The target is an acyl dehydratase from Actinomycetota: MITSYLGDIAVGDTSVSRQRTITETDIVSFAMFTGDWHPIHTVVPYAEADPRFGRRIAHGALVLSVALGLVEFWPPAMLAFYGFDRLRFVHPTHIGDTLRVETEVLDIRERDDRTGVVTYRFVVCNDKDEQLCVADLLALVAARPGEGGGG

The starting design is a 92-residue minibinder: PTMEEVREMLQKLGKKIALFEEGMKEEVRQDLEDFHQAVKEFLAEAKQEYEQKGTPASLQRFKQGQMLMKYYLEMKEHFDQGRPPDYNLFYF

This is the structural model for those sequences.
């Protein structure tokens, strides 16, 4: 995702992350770490009774956290993670789903002569090409040292 | 229709509602109607099976059909009020 200085980024640039399979261990560890033991994630008969899901699902926050670990935030260029706009979870994530992140640069707004705010379309997909999570990610990105915002 | 088929229709519909744009209104209306017909058939079959068998499994399918109809009615109400983008079934 962020692999170069601001001057090397263009609107329409795309990336695809490395992959990661979601496991039961991930869900249990996330529940233990966060305290989120909601039975839709952790109780088989409860999840089977819910016609929306039919089986346990990963926490939306787990999916988002794993996805942020799959994309590159190159330290010399990445100055700040501003957050997400219009974050939506659009499909359940199951144990055994293999995740990847697809990104596209939507907008670049110059902040000053050394920095800019880059907006990325940020889409988490599984190995069946189902979109799981969709958002616009905003990051403050540095210009190459010594170039003064122009390149 | 099978539970999996109805669930897939619900998941498709839920994605469109979560990412709703004004140009999708007729498409979403059609998907809501298709989902309604599928749920009616599923619920009728599940009710008949429960009345015939009376097993815990058949009771669960009947309750699931009732829940699906409730989800349809909630989505339809929001859609008729012009607000389908505000309902999302997949957050936990």
């Amino acid at each position: 995702m962020i692999t170069s200085y601001l001057g090397d980024i263009a609107v329409g640039d795309t990336s695809v992350s490395r992959q990661r399979t979601i496991t039961e261990t991930d869900i249990v560890s996330f529940a233990m770490f966060t305290g989120d033991w909601h039975p839709i994630h952790t109780v088989v008969p409860y999840a089977e009774a819910d016609p929306r899901f039919g089986r346990r699902i990963a926490h939306g926050a787990l999916v988002l956290s794993v996805a942020l670990g799959l994309v590159e935030f190159w330290p010399p260029a990445m100055l700040a993670f501003y957050g997400f706009d219009r974050l939506r979870f659009v499909h359940p994530t199951h144990i055994g789903d293999t995740l990847r992140v697809e990104t596209e640069v939507l907008d670049i707004r110059e902040r000053d002569d050394r920095t800019g705010v880059v907006t990325y379309r940020f889409v988490v997909c599984n190995d069946k090409d189902e979109q799981l999570c969709v958002a616009d990610l905003l990051a403050l990105v540095a210009a190459r040292p010594g170039e003064g915002g122009g390149g | 229709p099978t539970m999996e088929e109805v669930r897939e229709m619900l998941q498709k519909l839920g994605k469109k509602i979560a990412l709703f744009e004004e140009g999708m209104k007729e498409e979403v209306r059609q998907d809501l109607e298709d989902f309604h017909q599928a749920v009616k058939e599923f619920l009728a079959e599940a009710k008949q099976e429960y009345e015939q068998k009376g097993t815990p499994a058949s009771l669960q399918r009947f309750k699931q059909g009732q829940m699906l109809m409730k989800y349809y009615l909630e989505m339809k109400e929001h859609f008729d009020q012009g607000r389908p983008p505000d309902y999302n079934l997949f957050y936990f």

The site centers on a target loop containing Pro51, Arg52 and Phe53, and on a second stretch from Arg88 to Pro92. The binder's helix 1 spans both, helix 3 meets target Glu48 to Arg52, and the C-terminal tail reaches target His38, Ile40 and Gly60. All structures and binding effects here are a model's predictions, not measurements. Each mutant is built on the current lead, initially the starting design.

F20Y with Y91W: predicted binding improves over the start. In the tail, Tyr91 touches only target Phe89. The larger Trp91 also hydrogen-bonds to that residue's backbone and spreads over target Phe53, Val90, His91 and Pro92. Tyr20, in a binder loop, merely grazes target Arg86. Tryptophan is the likelier contributor, though neither mutation is tested alone. Both carry forward.

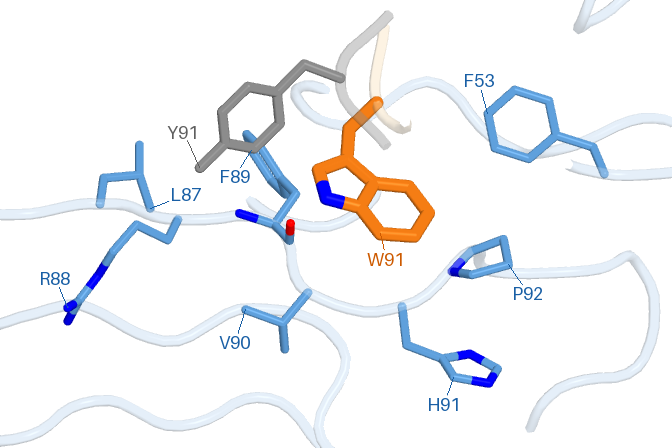
Y91W beside target Phe53 and Phe89 to Pro92, with the old side chain gray, the new one orange and target residues blue. Dashes in these pictures mark polar contacts in a single prediction; the text goes by what most predictions agree on, which may be fewer bonds.

Q11S with A18V appears to compromise binding in the model. In the current lead, Gln11 of helix 1 hydrogen-bonds to the target's Arg52 backbone and rests on its Pro92. The shorter serine bonds to target His91 instead. Val18 adds contact with target Val90, while binder Trp91 loses some packing. Glutamine's reach between the two stretches may matter. The lead stays.

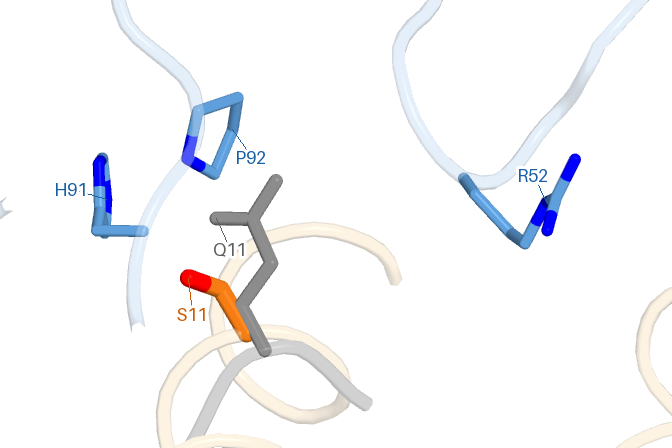
Q11S with target Arg52, His91 and Pro92.

For Y71T, predicted binding stays about level. Tyr71 of helix 3 lies against target Arg52, which threonine hardly reaches, so the ring seems dispensable. The mutation is not kept.

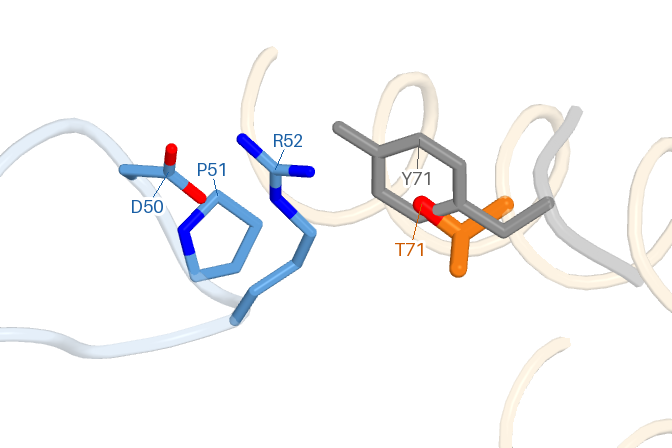
Y71T with target Asp50, Pro51 and Arg52.

If R7A and A18S are made, the binder is expected to bind worse. Arg7 of helix 1 hydrogen-bonds to the target's Pro51 backbone and lies along its Arg52 and Phe53. Alanine has neither the length nor the donor groups for this. Ser18 also loosens contact with target Arg88, so the blame may be shared. Both are dropped.

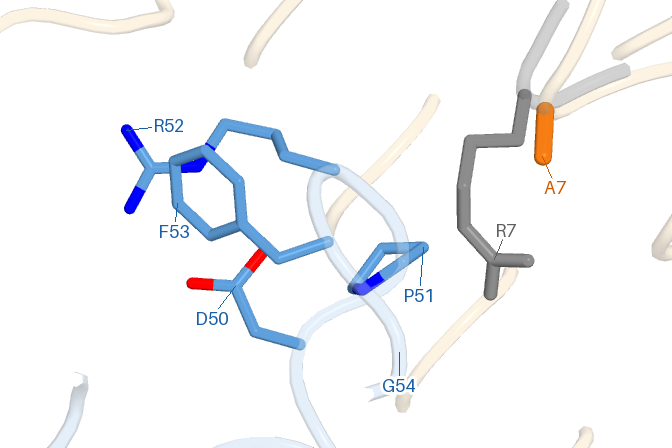
R7A with target Asp50 to Gly54.

K63Q: predicted binding holds steady. Neither side chain makes lasting target contact from this helix 3 position, and the lead is unchanged.

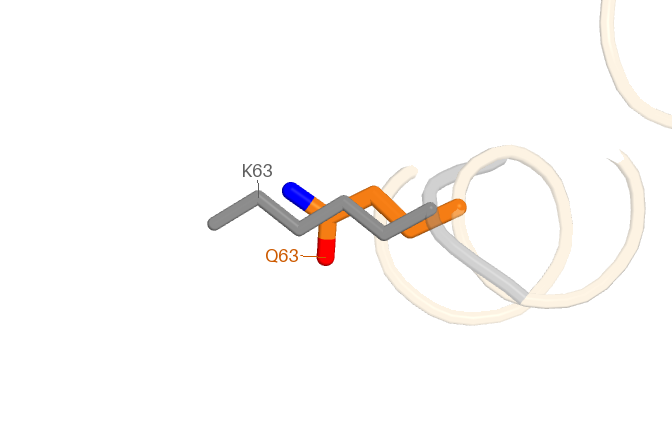
K63Q, with no target residue near enough to draw.

L89A with F92R appears to weaken predicted binding. The binder's terminal Phe92 nestles against target His38, Ile40 and Phe53 and makes a backbone hydrogen bond with target Gly60. Arginine trades these for a salt bridge to target Asp36 and a hydrogen bond to target His41. Ala89 loses leucine's backbone bond to target Arg52. The new polar contacts apparently cannot repay the combined losses, and the lead stands.

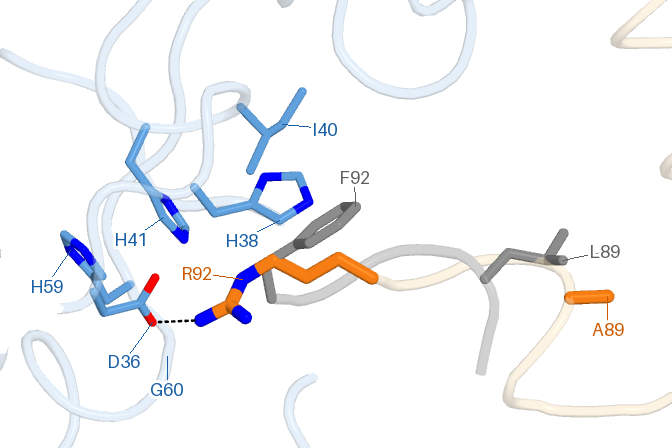
F92R and L89A, with the old binder laid onto the new pose near target Asp36, His38, Ile40, His41 and Gly60.

With Q60T and Q64V, predicted binding falls sharply. On helix 3, Thr60 loses glutamine's contact with target Ala49. Val64 still touches target Pro51 but cannot replace the hydrogen bond from Gln64 to the target's Glu48 backbone. Both new residues also branch at the beta carbon, which helices tend to disfavor. Neither is kept.

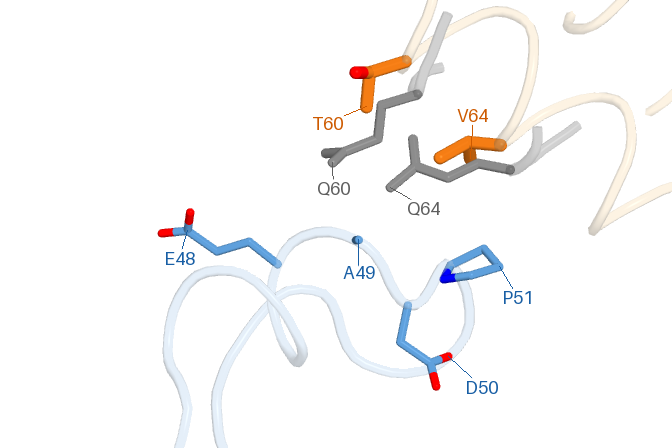
Q64V and Q60T with target Glu48 to Pro51.

If L19G and Q64V are made, the binder is expected to bind far worse. The model finds no convincing placement, so only the old contacts can guide us. Glycine removes the helix 1 leucine that covers target Arg88, Val90 and Val134, and valine again removes the Gln64 amide. Weakening two separate anchors could explain the drop. The lead remains.

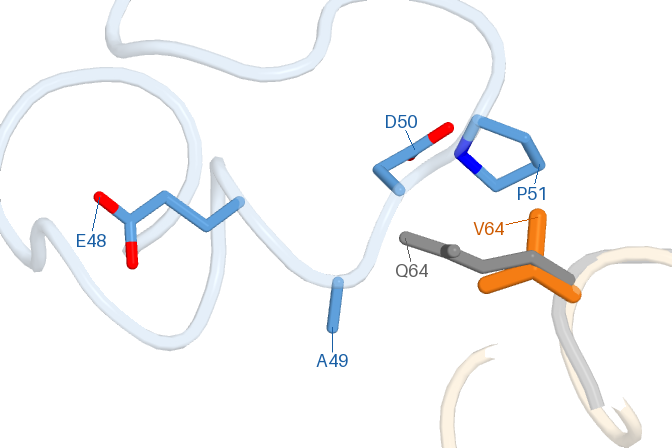
Q64V laid onto the earlier design's pose, beside target Glu48 to Pro51.

I17F: predicted binding improves over the current lead. Neither residue at this helix 1 position holds a target contact. Elsewhere, binder Tyr71 and Leu89 engage target Arg52 more, while binder Trp91 loses some packing. An indirect effect on the binder's shape is possible, but the contacts do not explain the gain. Phe17 joins the lead.

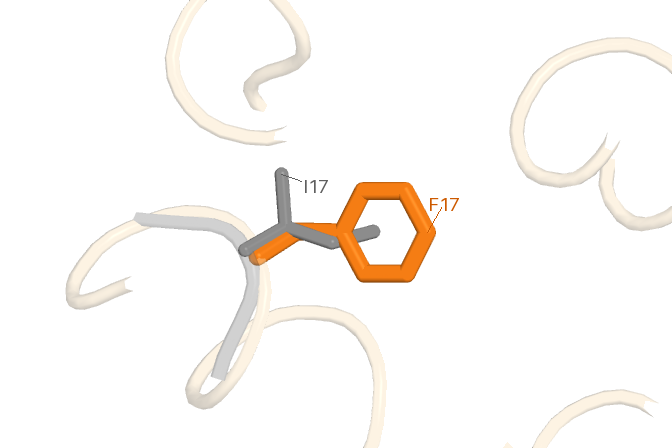
I17F, with no target residue close enough to show.

L19Y appears to compromise binding in the model. Tyrosine keeps leucine's contacts with target Val90 and Val134 and even adds a hydrogen bond to target Gln131. The contacts alone do not account for the loss; perhaps a compact aliphatic side chain fits these valines better than a polar-tipped ring. Leu19 stays.

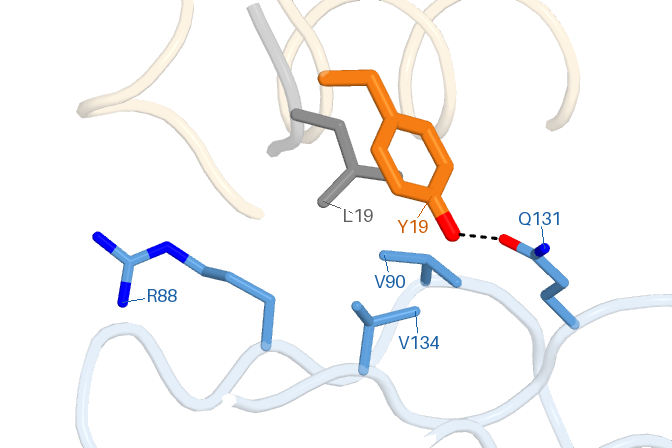
L19Y with target Arg88, Val90, Gln131 and Val134.

For L10W with Q64F, predicted binding drops steeply, and no reliable pose emerges. In the lead, Leu10 of helix 1 rests on target Arg52, and Gln64 bonds to the target backbone at Glu48 and Ala49. Two bulky rings might crowd this loop, and phenylalanine cannot supply those bonds. Both are discarded.

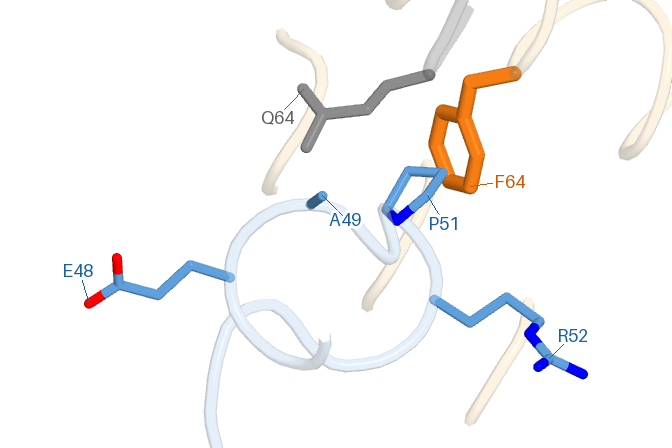
Q64F with target Glu48, Ala49, Pro51 and Arg52.

If M67L and L89I are made, the binder is expected to bind about equally well. Leu67 on helix 3 covers target Pro51 as methionine does, and Ile89 preserves the packing and backbone bond with target Arg52. Similar hydrophobic side chains seem interchangeable here. The lead is unchanged.

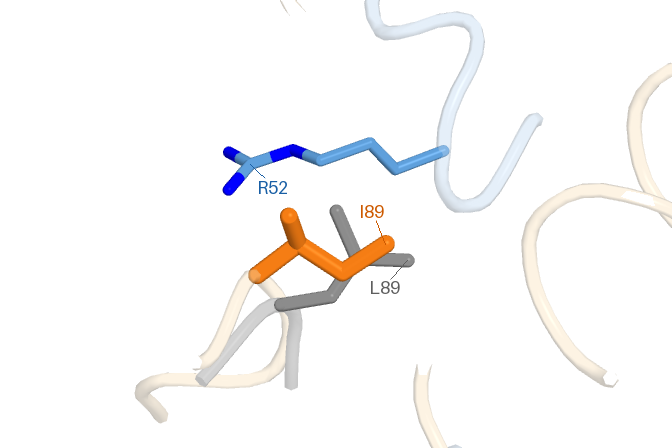
L89I with target Arg52.

R7K with Q11A: predicted binding deteriorates. Lys7 keeps the positive charge and touches target Pro51, but loses arginine's backbone bond and its packing along target Arg52 and Phe53. Ala11 loses steady contact altogether. Charge alone seems unable to hold this loop, though the two effects cannot be separated. Neither carries forward.

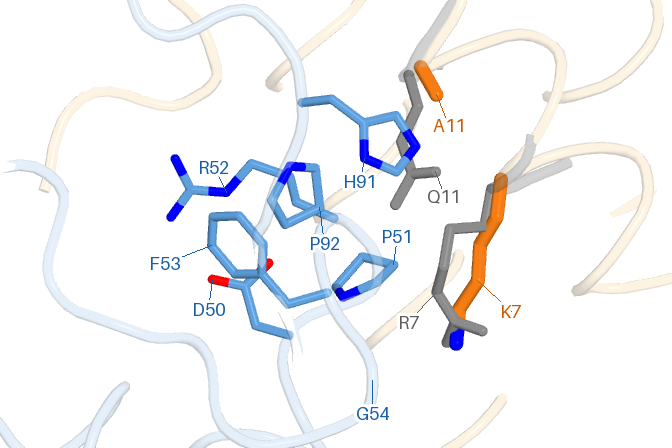
R7K and Q11A with target Asp50 to Gly54, His91 and Pro92.

Y71T with P85Q appears to boost predicted binding. Thr71 gives up tyrosine's hydrogen bond and packing with target Arg52, and loop position 85 only brushes target Arg88 before and after. The contacts offer no explanation. Y71T alone was neutral, which hints at Gln85, but that test preceded Phe17. Both enter the lead.

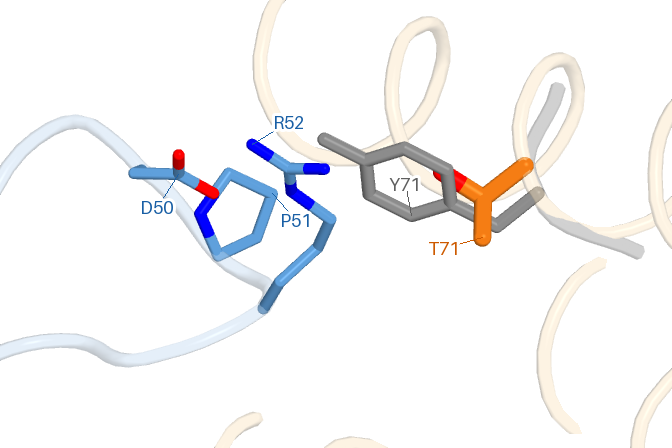
Y71T beside target Asp50 to Arg52.

With R7E and L68K, predicted binding falls a long way, leaving no trustworthy pose. In the lead, Arg7 donates hydrogen bonds to the target backbone at Pro51 and Phe53, which glutamate cannot do. Lysine puts a charge where Leu68 of helix 3 covers target Pro51. Either could be costly, and both are dropped.

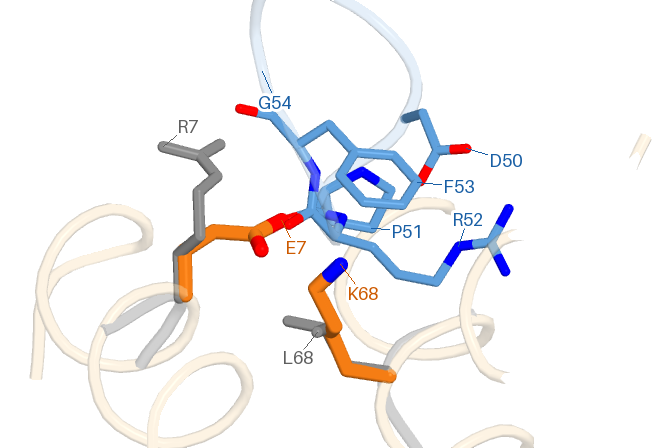
R7E and L68K laid onto the earlier design's pose, near target Asp50 to Gly54.

If L89F and F90L are made, the binder is expected to bind worse. The binder's new Phe89 adds contact with target Phe53. However, its Phe90 spans target Phe89 through Pro92, and leucine retains only target Val90. Losing that broad ring probably outweighs the gain next door. The lead stays.

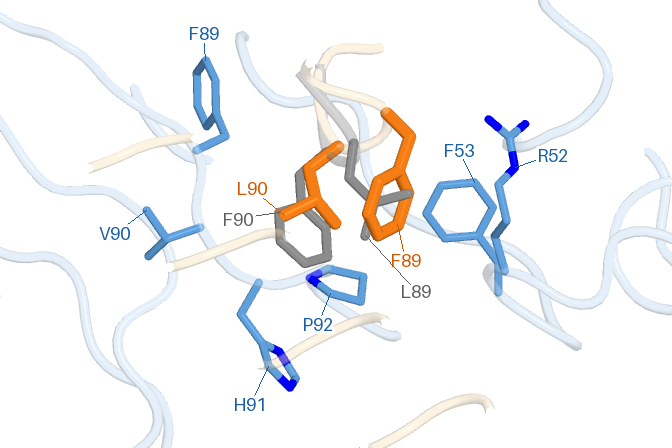
F90L and L89F with target Arg52, Phe53 and Phe89 to Pro92.

K63Q, now on the updated lead: predicted binding again holds steady. The position still has no lasting target contact, and Lys63 remains.

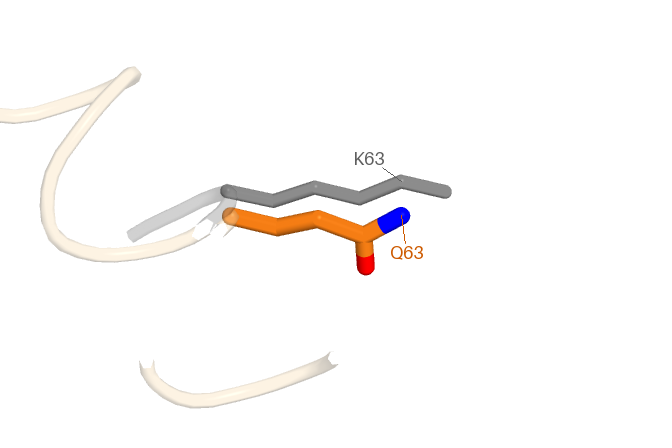
K63Q, with no target residue within drawing range.

The best design carries I17F, F20Y, Y71T, P85Q and Y91W. Its interface is modelled with confidence, and it is predicted to bind far better than the start: PTMEEVREMLQKLGKKFALYEEGMKEEVRQDLEDFHQAVKEFLAEAKQEYEQKGTPASLQRFKQGQMLMKTYLEMKEHFDQGRPQDYNLFWF

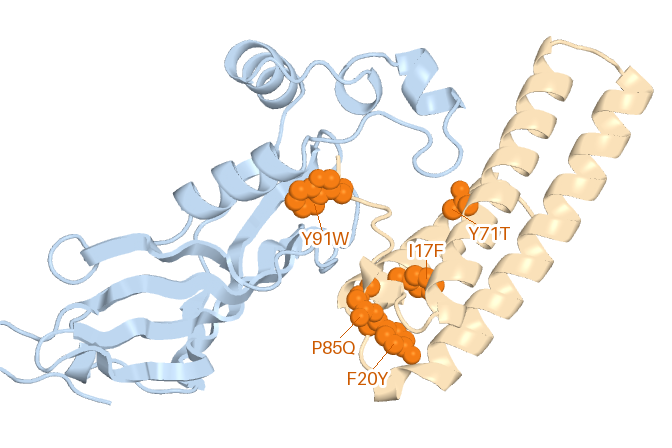
The final complex, with the target pale blue, the binder pale orange and side chains that differ from the start as orange spheres.

Against this target, the predictions favor long hydrogen-bond donors that reach the backbone from Glu48 to Phe53: Arg7, Gln11 and Gln64 on the binder. Every mutant replacing one fares worse, most severely and consistently at Gln64, although each also carries a second mutation. Around these donors, the favored design puts aliphatic side chains at binder positions 10, 67, 68 and 89 against target Pro51 and Arg52, and leucine at 19 against target Val90.

The predictions also favor an aromatic binder tail, with Phe90 and Trp91 on the target's Phe89 stretch and Phe92 beside target His38, Ile40 and Phe53. Binder positions 63 and 71 look tolerant, and the gains accompanying Phe17 and Gln85 remain unexplained. Avoid shortening the donors, crowding or charging the packing around the target's Pro51 loop, and giving up a well-seated hydrophobic side chain just to gain a polar contact.